# Editing a minibinder against thymocyte nuclear protein 1

Target, thymocyte nuclear protein 1 (possibly one domain of it): MNRKRPRSPAGVQYWLMKSEPNKFSIDDLKKCTRSPWDGVRNYAARNNMKLMKVGDCVLFYHSNAKPSGVVGLASVVKTAYPDHTALDPKSEYYDARASKKNPWEMVDVQFEEKFASIVSLEELKKEKKLQAMQLFSQSRLSVQPVEKSEYDHVVSLGRKK

Starting minibinder: QEATEADFEEFYQYYREMLIEQARRSGRSYEEYGITEEELREEAREEFEQGKEDFLADRDEYRAEEQQ

Predicted complex (target, then binder):
Amino acid sequence: MNRKRPRSPAGVQYWLMKSEPNKFSIDDLKKCTRSPWDGVRNYAARNNMKLMKVGDCVLFYHSNAKPSGVVGLASVVKTAYPDHTALDPKSEYYDARASKKNPWEMVDVQFEEKFASIVSLEELKKEKKLQAMQLFSQSRLSVQPVEKSEYDHVVSLGRKK
Amino acid sequence: QEATEADFEEFYQYYREMLIEQARRSGRSYEEYGITEEELREEAREEFEQGKEDFLADRDEYRAEEQQ
Repeated sequence: MNRKRPRSPAGVQYWLMKSEPNKFSIDDLKKCTRSPWDGVRNYAARNNMKLMKVGDCVLFYHSNAKPSGVVGLASVVKTAYPDHTALDPKSEYYDARASKKNPWEMVDVQFEEKFASIVSLEELKKEKKLQAMQLFSQSRLSVQPVEKSEYDHVVSLGRKK
Repeated sequence: QEATEADFEEFYQYYREMLIEQARRSGRSYEEYGITEEELREEAREEFEQGKEDFLADRDEYRAEEQQ
């Protein structure tokens, strides 16, 4: 059983999670403080969410934006549970095939920090320490693990003025 | 160009290995997914049907490079 420990390195894992800012931005998360991370409809991304524990650290990535990049930090505050938006016909994330057996799950995240400026995808690409990130090799994977050293490096880039 | 059940079994083994590796990268174990074999085969089937042409093409390219 994983222990809940904010910012603790022991047992804590690190993730990058992508969101389109015109749908849900870092500012939206800051405003509401906590939010479900709903609408994930890719099995690989959903499976990664099933591995998350409370207290895990998240790089909040703005995707499909100009520019795309890491804009801040969040933390996992509720582990994976059924994503009800899959069952709601009024939701843009509705999946008619989920009515019998909903395979989709979500986690809750909490706002931690917004960087003064975005660490853009172009900036991230220049960093040799980050070259192994799935951000670069699996561009369509919206929820992905990152190494602690990668997380720390991105955080250092974001905290530079 | 036509996918077979043997191709699916190969994809399924690849898919399962990928999940094992993703768990390892995140400091977790495969068992923590809480996915039964039946559930895994079902989602692998959906992934296979969506991307089978890309999977087969990537595999063929990989095999050709190994023979150099």

The starting binder's first helix lay against target Trp15 and Gln134. The following loop covered target Lys50, Leu51 and Lys53 and reached Asp56, while the second helix met target Tyr43, Arg46 and Asn47.

All structures and outcomes here were predicted by computation, not measured. Each mutant was made from the best design so far, and edits always refer to binder residues.

## 1. Met18→Leu, Tyr33→Gln, Glu43→Gln

Met18, in helix 1, had no steady contact. Loop residue Tyr33 touched target Asn47, Lys50 and Leu51. Glu43, in helix 2, met target Tyr43 and Asn47 and formed a salt bridge with Arg46. The mutant was predicted to bind more favorably than the start, and all three edits were kept.

The pose shifted, with Leu18 against target Gln138 and Gln33 against target Lys50. Gln43 lost only the salt bridge. Binder Tyr14 and Tyr15 gained hydrogen bonds to target Gln138 and Asn47, respectively. The new seating may have helped, but no single edit could be credited.

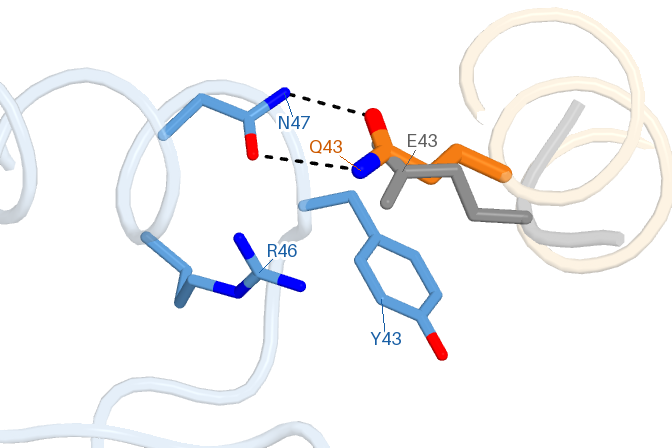
Glu43→Gln, with the old side chain gray, the new one orange, and target Tyr43, Arg46 and Asn47 blue. In every panel, a dashed line is a polar contact in that particular model; the description keeps to bonds found in a majority of the models.

## 2. Ser26→Ala

Ser26, in helix 1, rested against target Trp15. Predicted binding dropped sharply, and the edit was discarded.

The binder could no longer be placed reliably. Alanine lacks only the hydroxyl, which may have supported the end of the helix, though the contacts did not establish this.

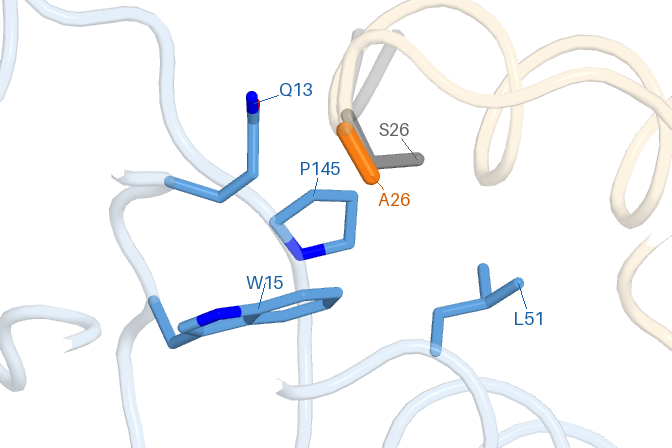
Ser26→Ala beside target Gln13, Trp15, Leu51 and Pro145.

## 3. Gln22→Asn

Gln22, in helix 1, hydrogen-bonded to target Asn48 and touched Gln134 and Pro145. Swapping in asparagine gave a stronger predicted binder, which became the best design so far.

Asn22 hydrogen-bonded to both target Asn48 and Gln134 while staying against Pro145. The shorter amide probably fitted better between these polar partners, although binder Asp54 lost a salt bridge to target Arg140.

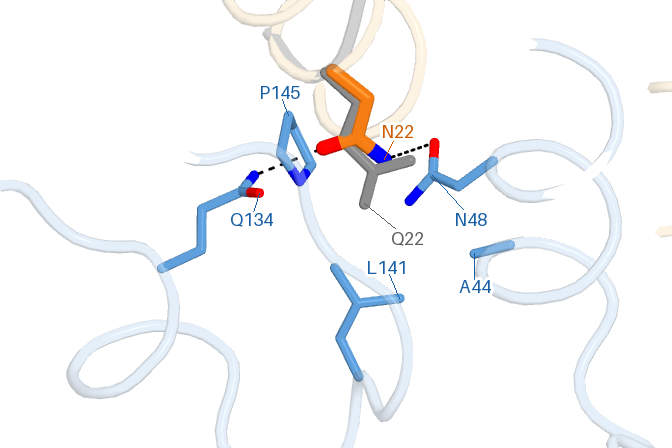
Gln22→Asn among target Asn48, Gln134 and Pro145.

## 4. Asn22→Arg, Arg24→Tyr, Arg25→Ala

Asn22 linked target Asn48 and Gln134, while Arg24 had no steady partner. Arg25 met target Gln134 and Pro145 and paired with Glu150. The modelled mutant appeared far worse at binding and was dropped.

No dependable pose emerged. Crowding at position 22 and removal of the Arg25 salt bridge were both plausible causes.

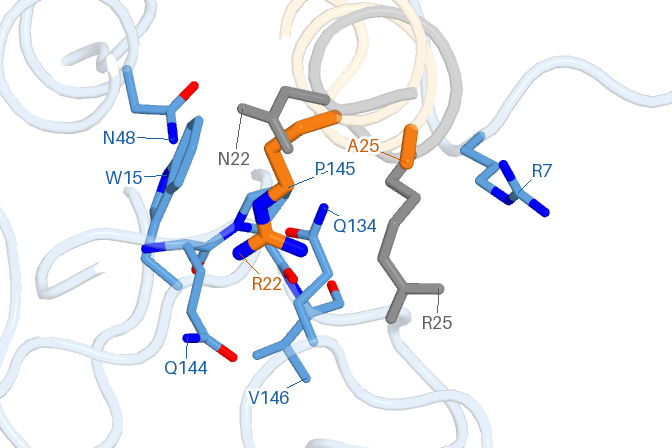
Asn22→Arg and Arg25→Ala, laid onto the earlier pose, near target Asn48, Gln134 and Pro145.

## 5. Leu18→Tyr

Leu18 lay against target Gln138. The mutant was predicted to underperform the best design so far by a wide margin, so leucine stayed.

Tyr18 reached target Ala44 as well as Gln138, but binder Tyr14, Tyr15 and Asn22 lost their hydrogen bonds to target Gln138, Asn47 and Asn48. The bulky ring may have held its neighbors away from their partners.

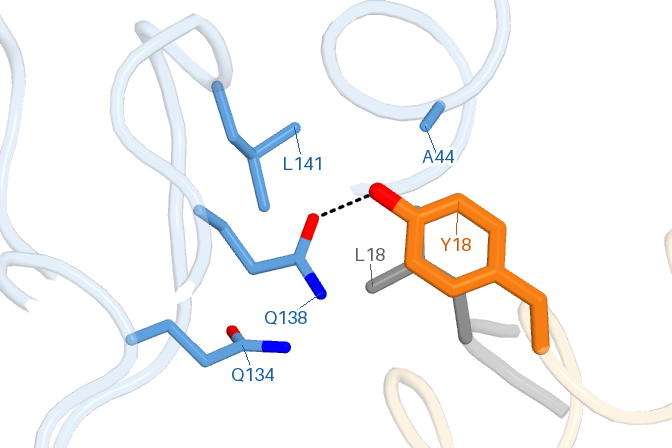
Leu18→Tyr near target Ala44 and Gln138.

## 6. Arg28→Lys, Glu47→Gln

Loop residue Arg28 paired with target Asp56 and hydrogen-bonded to the backbones of Gly11 and Leu51. Glu47, in helix 2, met target Tyr43. The mutant was computed to bind far less favorably and was set aside.

In a shifted pose, Lys28 touched only target Leu51, while Gln47 kept a hydrogen bond to the target Tyr43 backbone. Lysine probably could not reproduce arginine's spread of hydrogen bonds, although the edits were not separated.

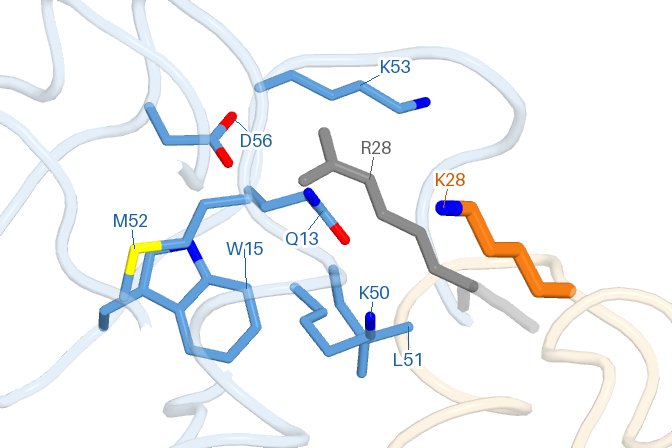
Arg28→Lys near target Gln13, Leu51, Lys53 and Asp56.

## 7. Leu18→Gln

This edit made the leucine beside target Gln138 polar. Computed binding fell steeply, and leucine was retained.

Gln18 found no lasting partner, and binder Tyr14 and Tyr15 again lost their hydrogen bonds. Together with the tyrosine result, this suggested that position 18 suited a compact, nonpolar side chain.

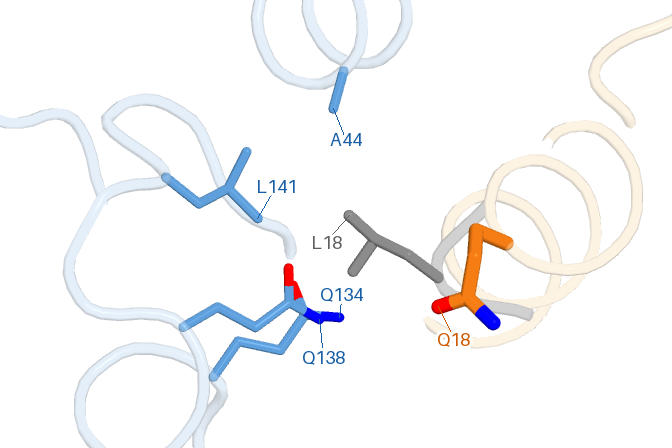
Leu18→Gln near target Gln134, Gln138 and Leu141.

## 8. Tyr14→Leu

Tyr14, in helix 1, hydrogen-bonded to target Gln138. Swapping in leucine left a roughly equal predicted binder, and the edit was not adopted.

Leu14 made no steady contact, so that hydrogen bond seemed dispensable by itself.

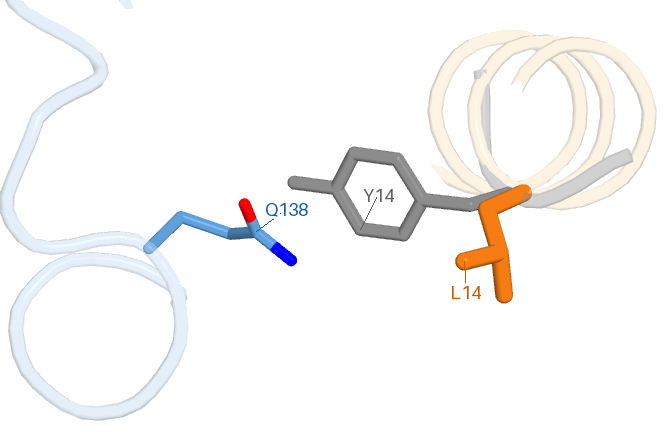
Tyr14→Leu beside target Gln138.

## 9. Tyr15→Lys, Leu19→Phe, Gln33→Tyr

In helix 1, Tyr15 touched target Ala44 and hydrogen-bonded to Asn47, and Leu19 grazed both. Gln33 rested on target Lys50. The modelled mutant appeared much worse at binding and was discarded.

Neither Lys15 nor Phe19 engaged the target, while Tyr33 met target Leu51 and Lys53. The new loop contacts apparently could not offset a looser helix 1.

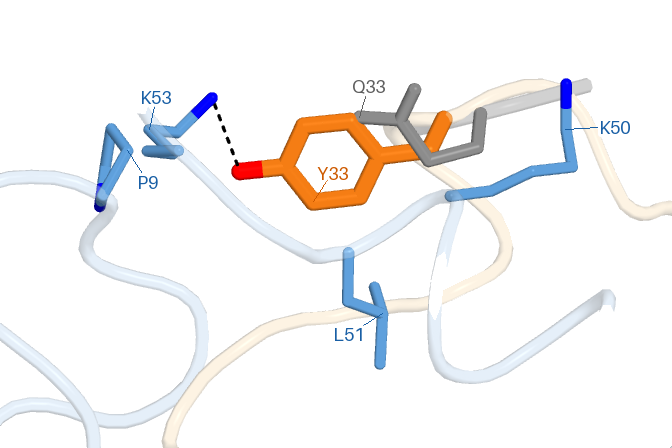
Gln33→Tyr near target Lys50, Leu51 and Lys53.

## 10. Asn22→Gln, Ser26→Gln, Glu47→Tyr

Asn22 bonded to target Asn48 and Gln134, Ser26 touched target Trp15, and Glu47 met target Tyr43. In the prediction, the mutant fell far short of the best design so far and was not kept.

Its placement was uncertain. Every edit enlarged an interface residue, so crowding was a possible cause.

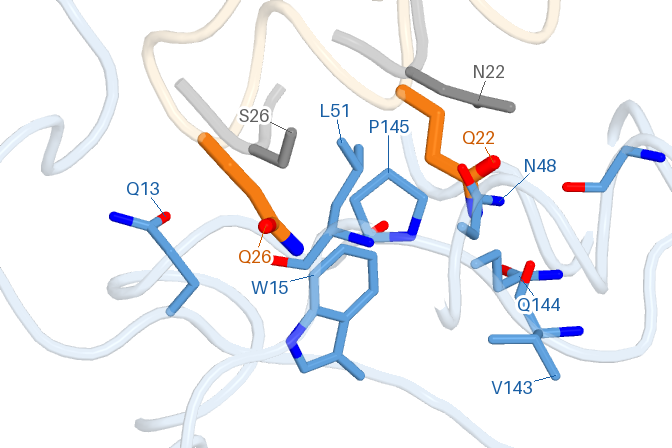
Asn22→Gln and Ser26→Gln, laid onto the earlier pose, near target Trp15, Asn48 and Pro145.

## 11. Gln33→Asp, Leu40→Asp

Gln33 lay against target Lys50, and Leu40, in helix 2, brushed target Asn47. Modelled binding was far less favorable, and both edits were dropped.

The model found no convincing arrangement. Despite the nearby target lysine, extra carboxylates may have been costly to bury or may have unsettled an already acidic binder.

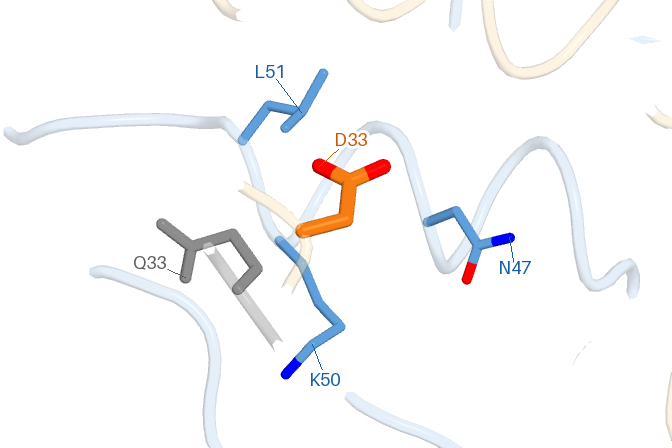
Gln33→Asp, laid onto the earlier pose, near target Asn47, Lys50 and Leu51.

## 12. Gln33→Tyr, Gln50→Phe

Gln33 touched target Lys50, while binder Gln50, in helix 2, just reached target Arg97. Predicted binding dropped, so both glutamines stayed.

Tyr33 lay against target Asn47 and Leu51, and Phe50 had no steady partner. Binder Tyr30 lost its contacts with target Asn47 and Asn48, suggesting that the two loop tyrosines competed for space in this mutant.

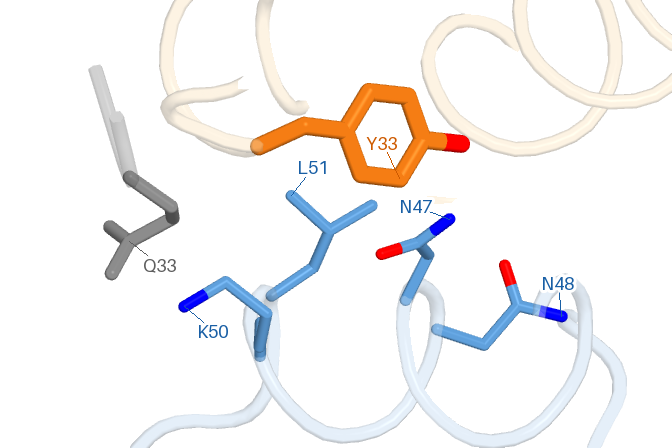
Gln33→Tyr near target Asn47, Asn48, Lys50 and Leu51.

## 13. Arg25→Asn, Glu46→Val

Arg25 bonded to target Glu150 and the Pro145 backbone. Glu46, in helix 2, hydrogen-bonded to target Tyr43. The swaps left a much weaker predicted binder and were not retained.

Asn25 bonded to target Glu147 instead, and Val46 touched target Tyr43 without a hydrogen bond. The pose shifted, taking binder Ser26 off target Trp15. Losing arginine's reach and charge probably contributed.

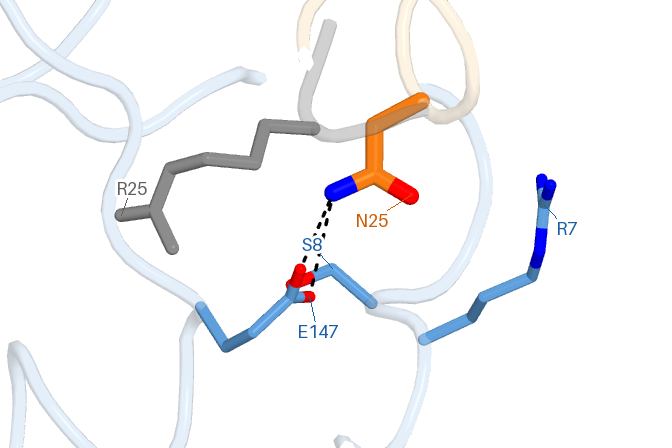
Arg25→Asn, with the old binder laid onto the new pose, near target Arg7, Ser8 and Glu147.

## 14. Leu19→Val, Tyr30→Trp, Ile35→Arg

Leu19 grazed target Ala44 and Asn47. In the loop, Tyr30 met target Asn47, Asn48 and Leu51, and Ile35 lay against target Asn47 and Lys50. As modelled, the mutant appeared far poorer at binding and was set aside.

No reliable pose was found. Tryptophan may have been too large, or arginine may have been repelled by target Arg46 and Lys50.

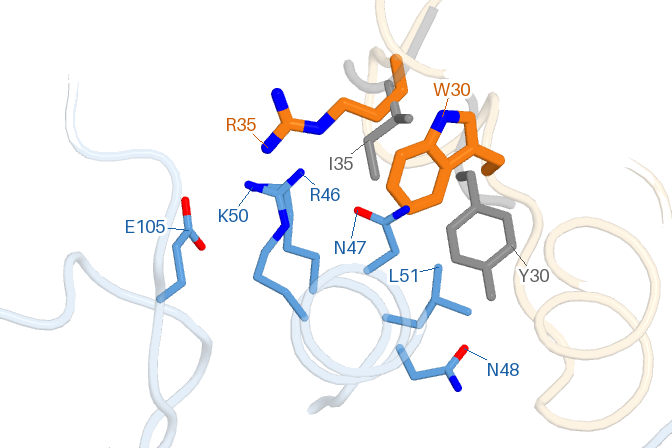
Ile35→Arg and Tyr30→Trp, laid onto the earlier pose, near target Arg46, Asn47, Asn48 and Lys50.

## 15. Glu65→Ser

Glu65, near the binder's C-terminus, had no lasting target contact. The mutant was predicted to perform like the best design so far and was not adopted.

Ser65 was equally unengaged, which probably explained the indifference.

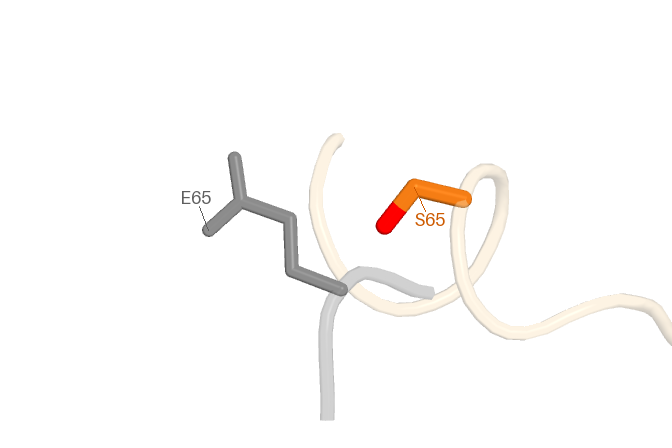
Glu65→Ser, with the old binder laid onto the new pose and no target residue close enough to draw.

## 16. Gln50→Arg, Asp58→Asn

Gln50 lightly touched target Arg97, and Asp58, in the loop after helix 2, had no steady partner. The mutant was predicted to bind more favorably and became the best design so far.

Asn58 grazed target Arg140, which gained salt bridges to binder Asp54 and Glu61. Arg50 sat near target Arg97, a like-charge pairing that did not explain the gain. The new bridges may have done so, but neither edit was tested alone.

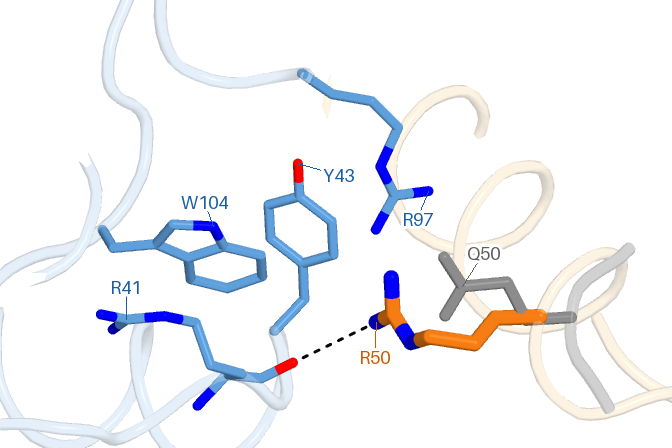
Gln50→Arg near target Arg41, Tyr43, Arg97 and Trp104.

## 17. Asn22→Gln, Gln33→Tyr

Asn22 bonded to target Asn48 and Gln134, and Gln33 touched target Lys50. With both starting residues restored, computed binding dropped sharply, and the mutant was discarded.

Gln22 kept target Asn48 but bonded to the Ala44 backbone instead of Gln134. Tyr33 met target Asn47, Asn48 and Leu51. Binder Ser26 and Arg28 lost target Trp15 and Gly11, respectively, so the larger residues may have displaced their neighbors.

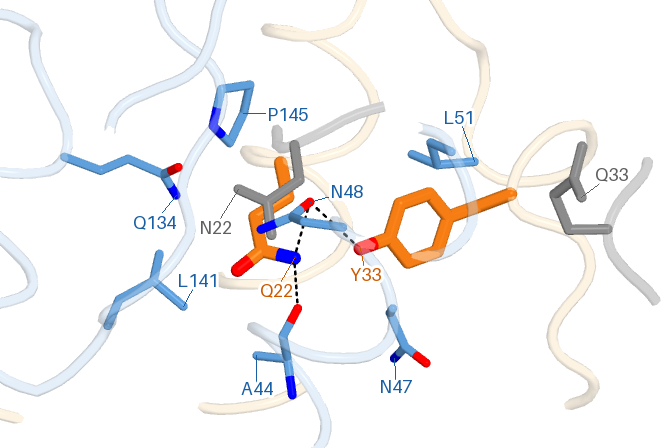
Asn22→Gln and Gln33→Tyr near target Ala44, Asn48, Leu51 and Gln134.

## 18. Asp54→Glu

Asp54, in helix 2, formed a salt bridge with target Arg140. Swapping in glutamate left an about equally good predicted binder, so aspartate stayed.

Glu54 only skimmed target Arg140, and binder Glu61 also lost its bridge. These bridges therefore seemed to add little, casting doubt on them as the reason for mutant 16's gain.

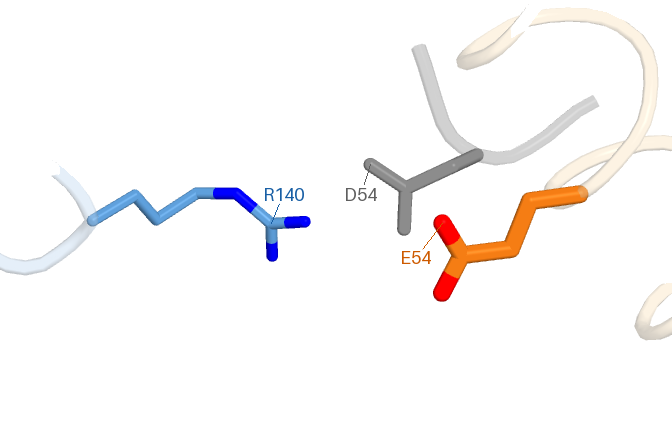
Asp54→Glu, with the old binder laid onto the new pose, beside target Arg140.

## 19. Tyr14→Thr, Ile35→Val

Tyr14 engaged target Gln138, and Ile35 rested on target Asn47 and Lys50. The modelled mutant appeared much worse at binding and was not kept.

Thr14 lost contact, Val35 only brushed target Asn47, and binder Tyr30 came away from target Asn47 and Asn48. Since leucine had been tolerated at position 14, reduced packing at position 35 was the likelier cause, though threonine could also have weakened helix 1.

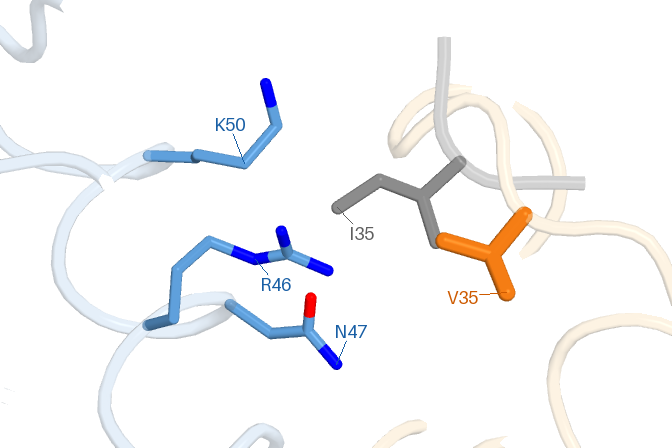
Ile35→Val near target Arg46, Asn47 and Lys50.

## The best design and what the target favored

Mutant 16 was the best overall, with predicted binding far better than the start. It carried Met18→Leu, Gln22→Asn, Tyr33→Gln, Glu43→Gln, Gln50→Arg and Asp58→Asn.

Final sequence: QEATEADFEEFYQYYRELLIENARRSGRSYEEQGITEEELREQAREEFERGKEDFLANRDEYRAEEQQ

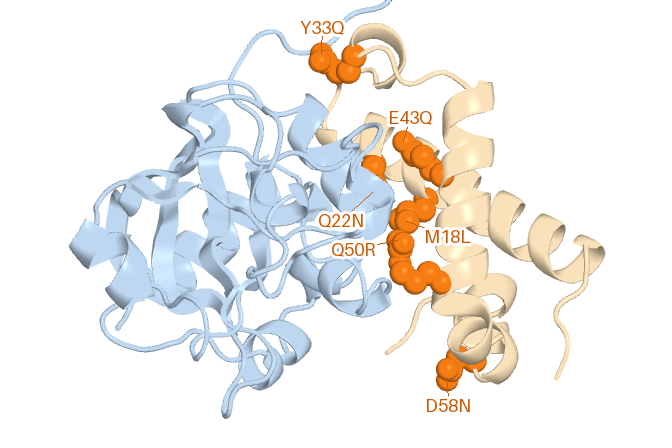
The final complex, with the target pale blue, the binder pale orange, and side chains that differ from the start as orange spheres.

The predictions most clearly favored closely fitting side chains on binder helix 1: nonpolar Leu18 against target Gln138, the short amide of Asn22 between target Asn48 and Gln134, and small, polar Ser26 beside target Trp15.

Combined edits gave less direct support to long, charged Arg25 and Arg28, which reached target Glu150 and Asp56 and bonded to the target backbone. They also favored aromatic Tyr30, neutral Gln33 and hydrophobic Ile35 over the target stretch from Asn47 to Leu51. Polar Gln43, Glu46 and Glu47 on the binder surrounded target Tyr43. Binder Arg50 and Asn58 were favored as a pair, while positions 14, 54 and 65 each tolerated an edit.

The predictions disfavored bulk or polarity at binder position 18 and loss of the Ser26 hydroxyl. They also went against mutants that enlarged Asn22, replaced Arg25, Arg28 or Ile35, or put tyrosine or aspartate at position 33. New contacts often failed to compensate when neighboring residues lost their own.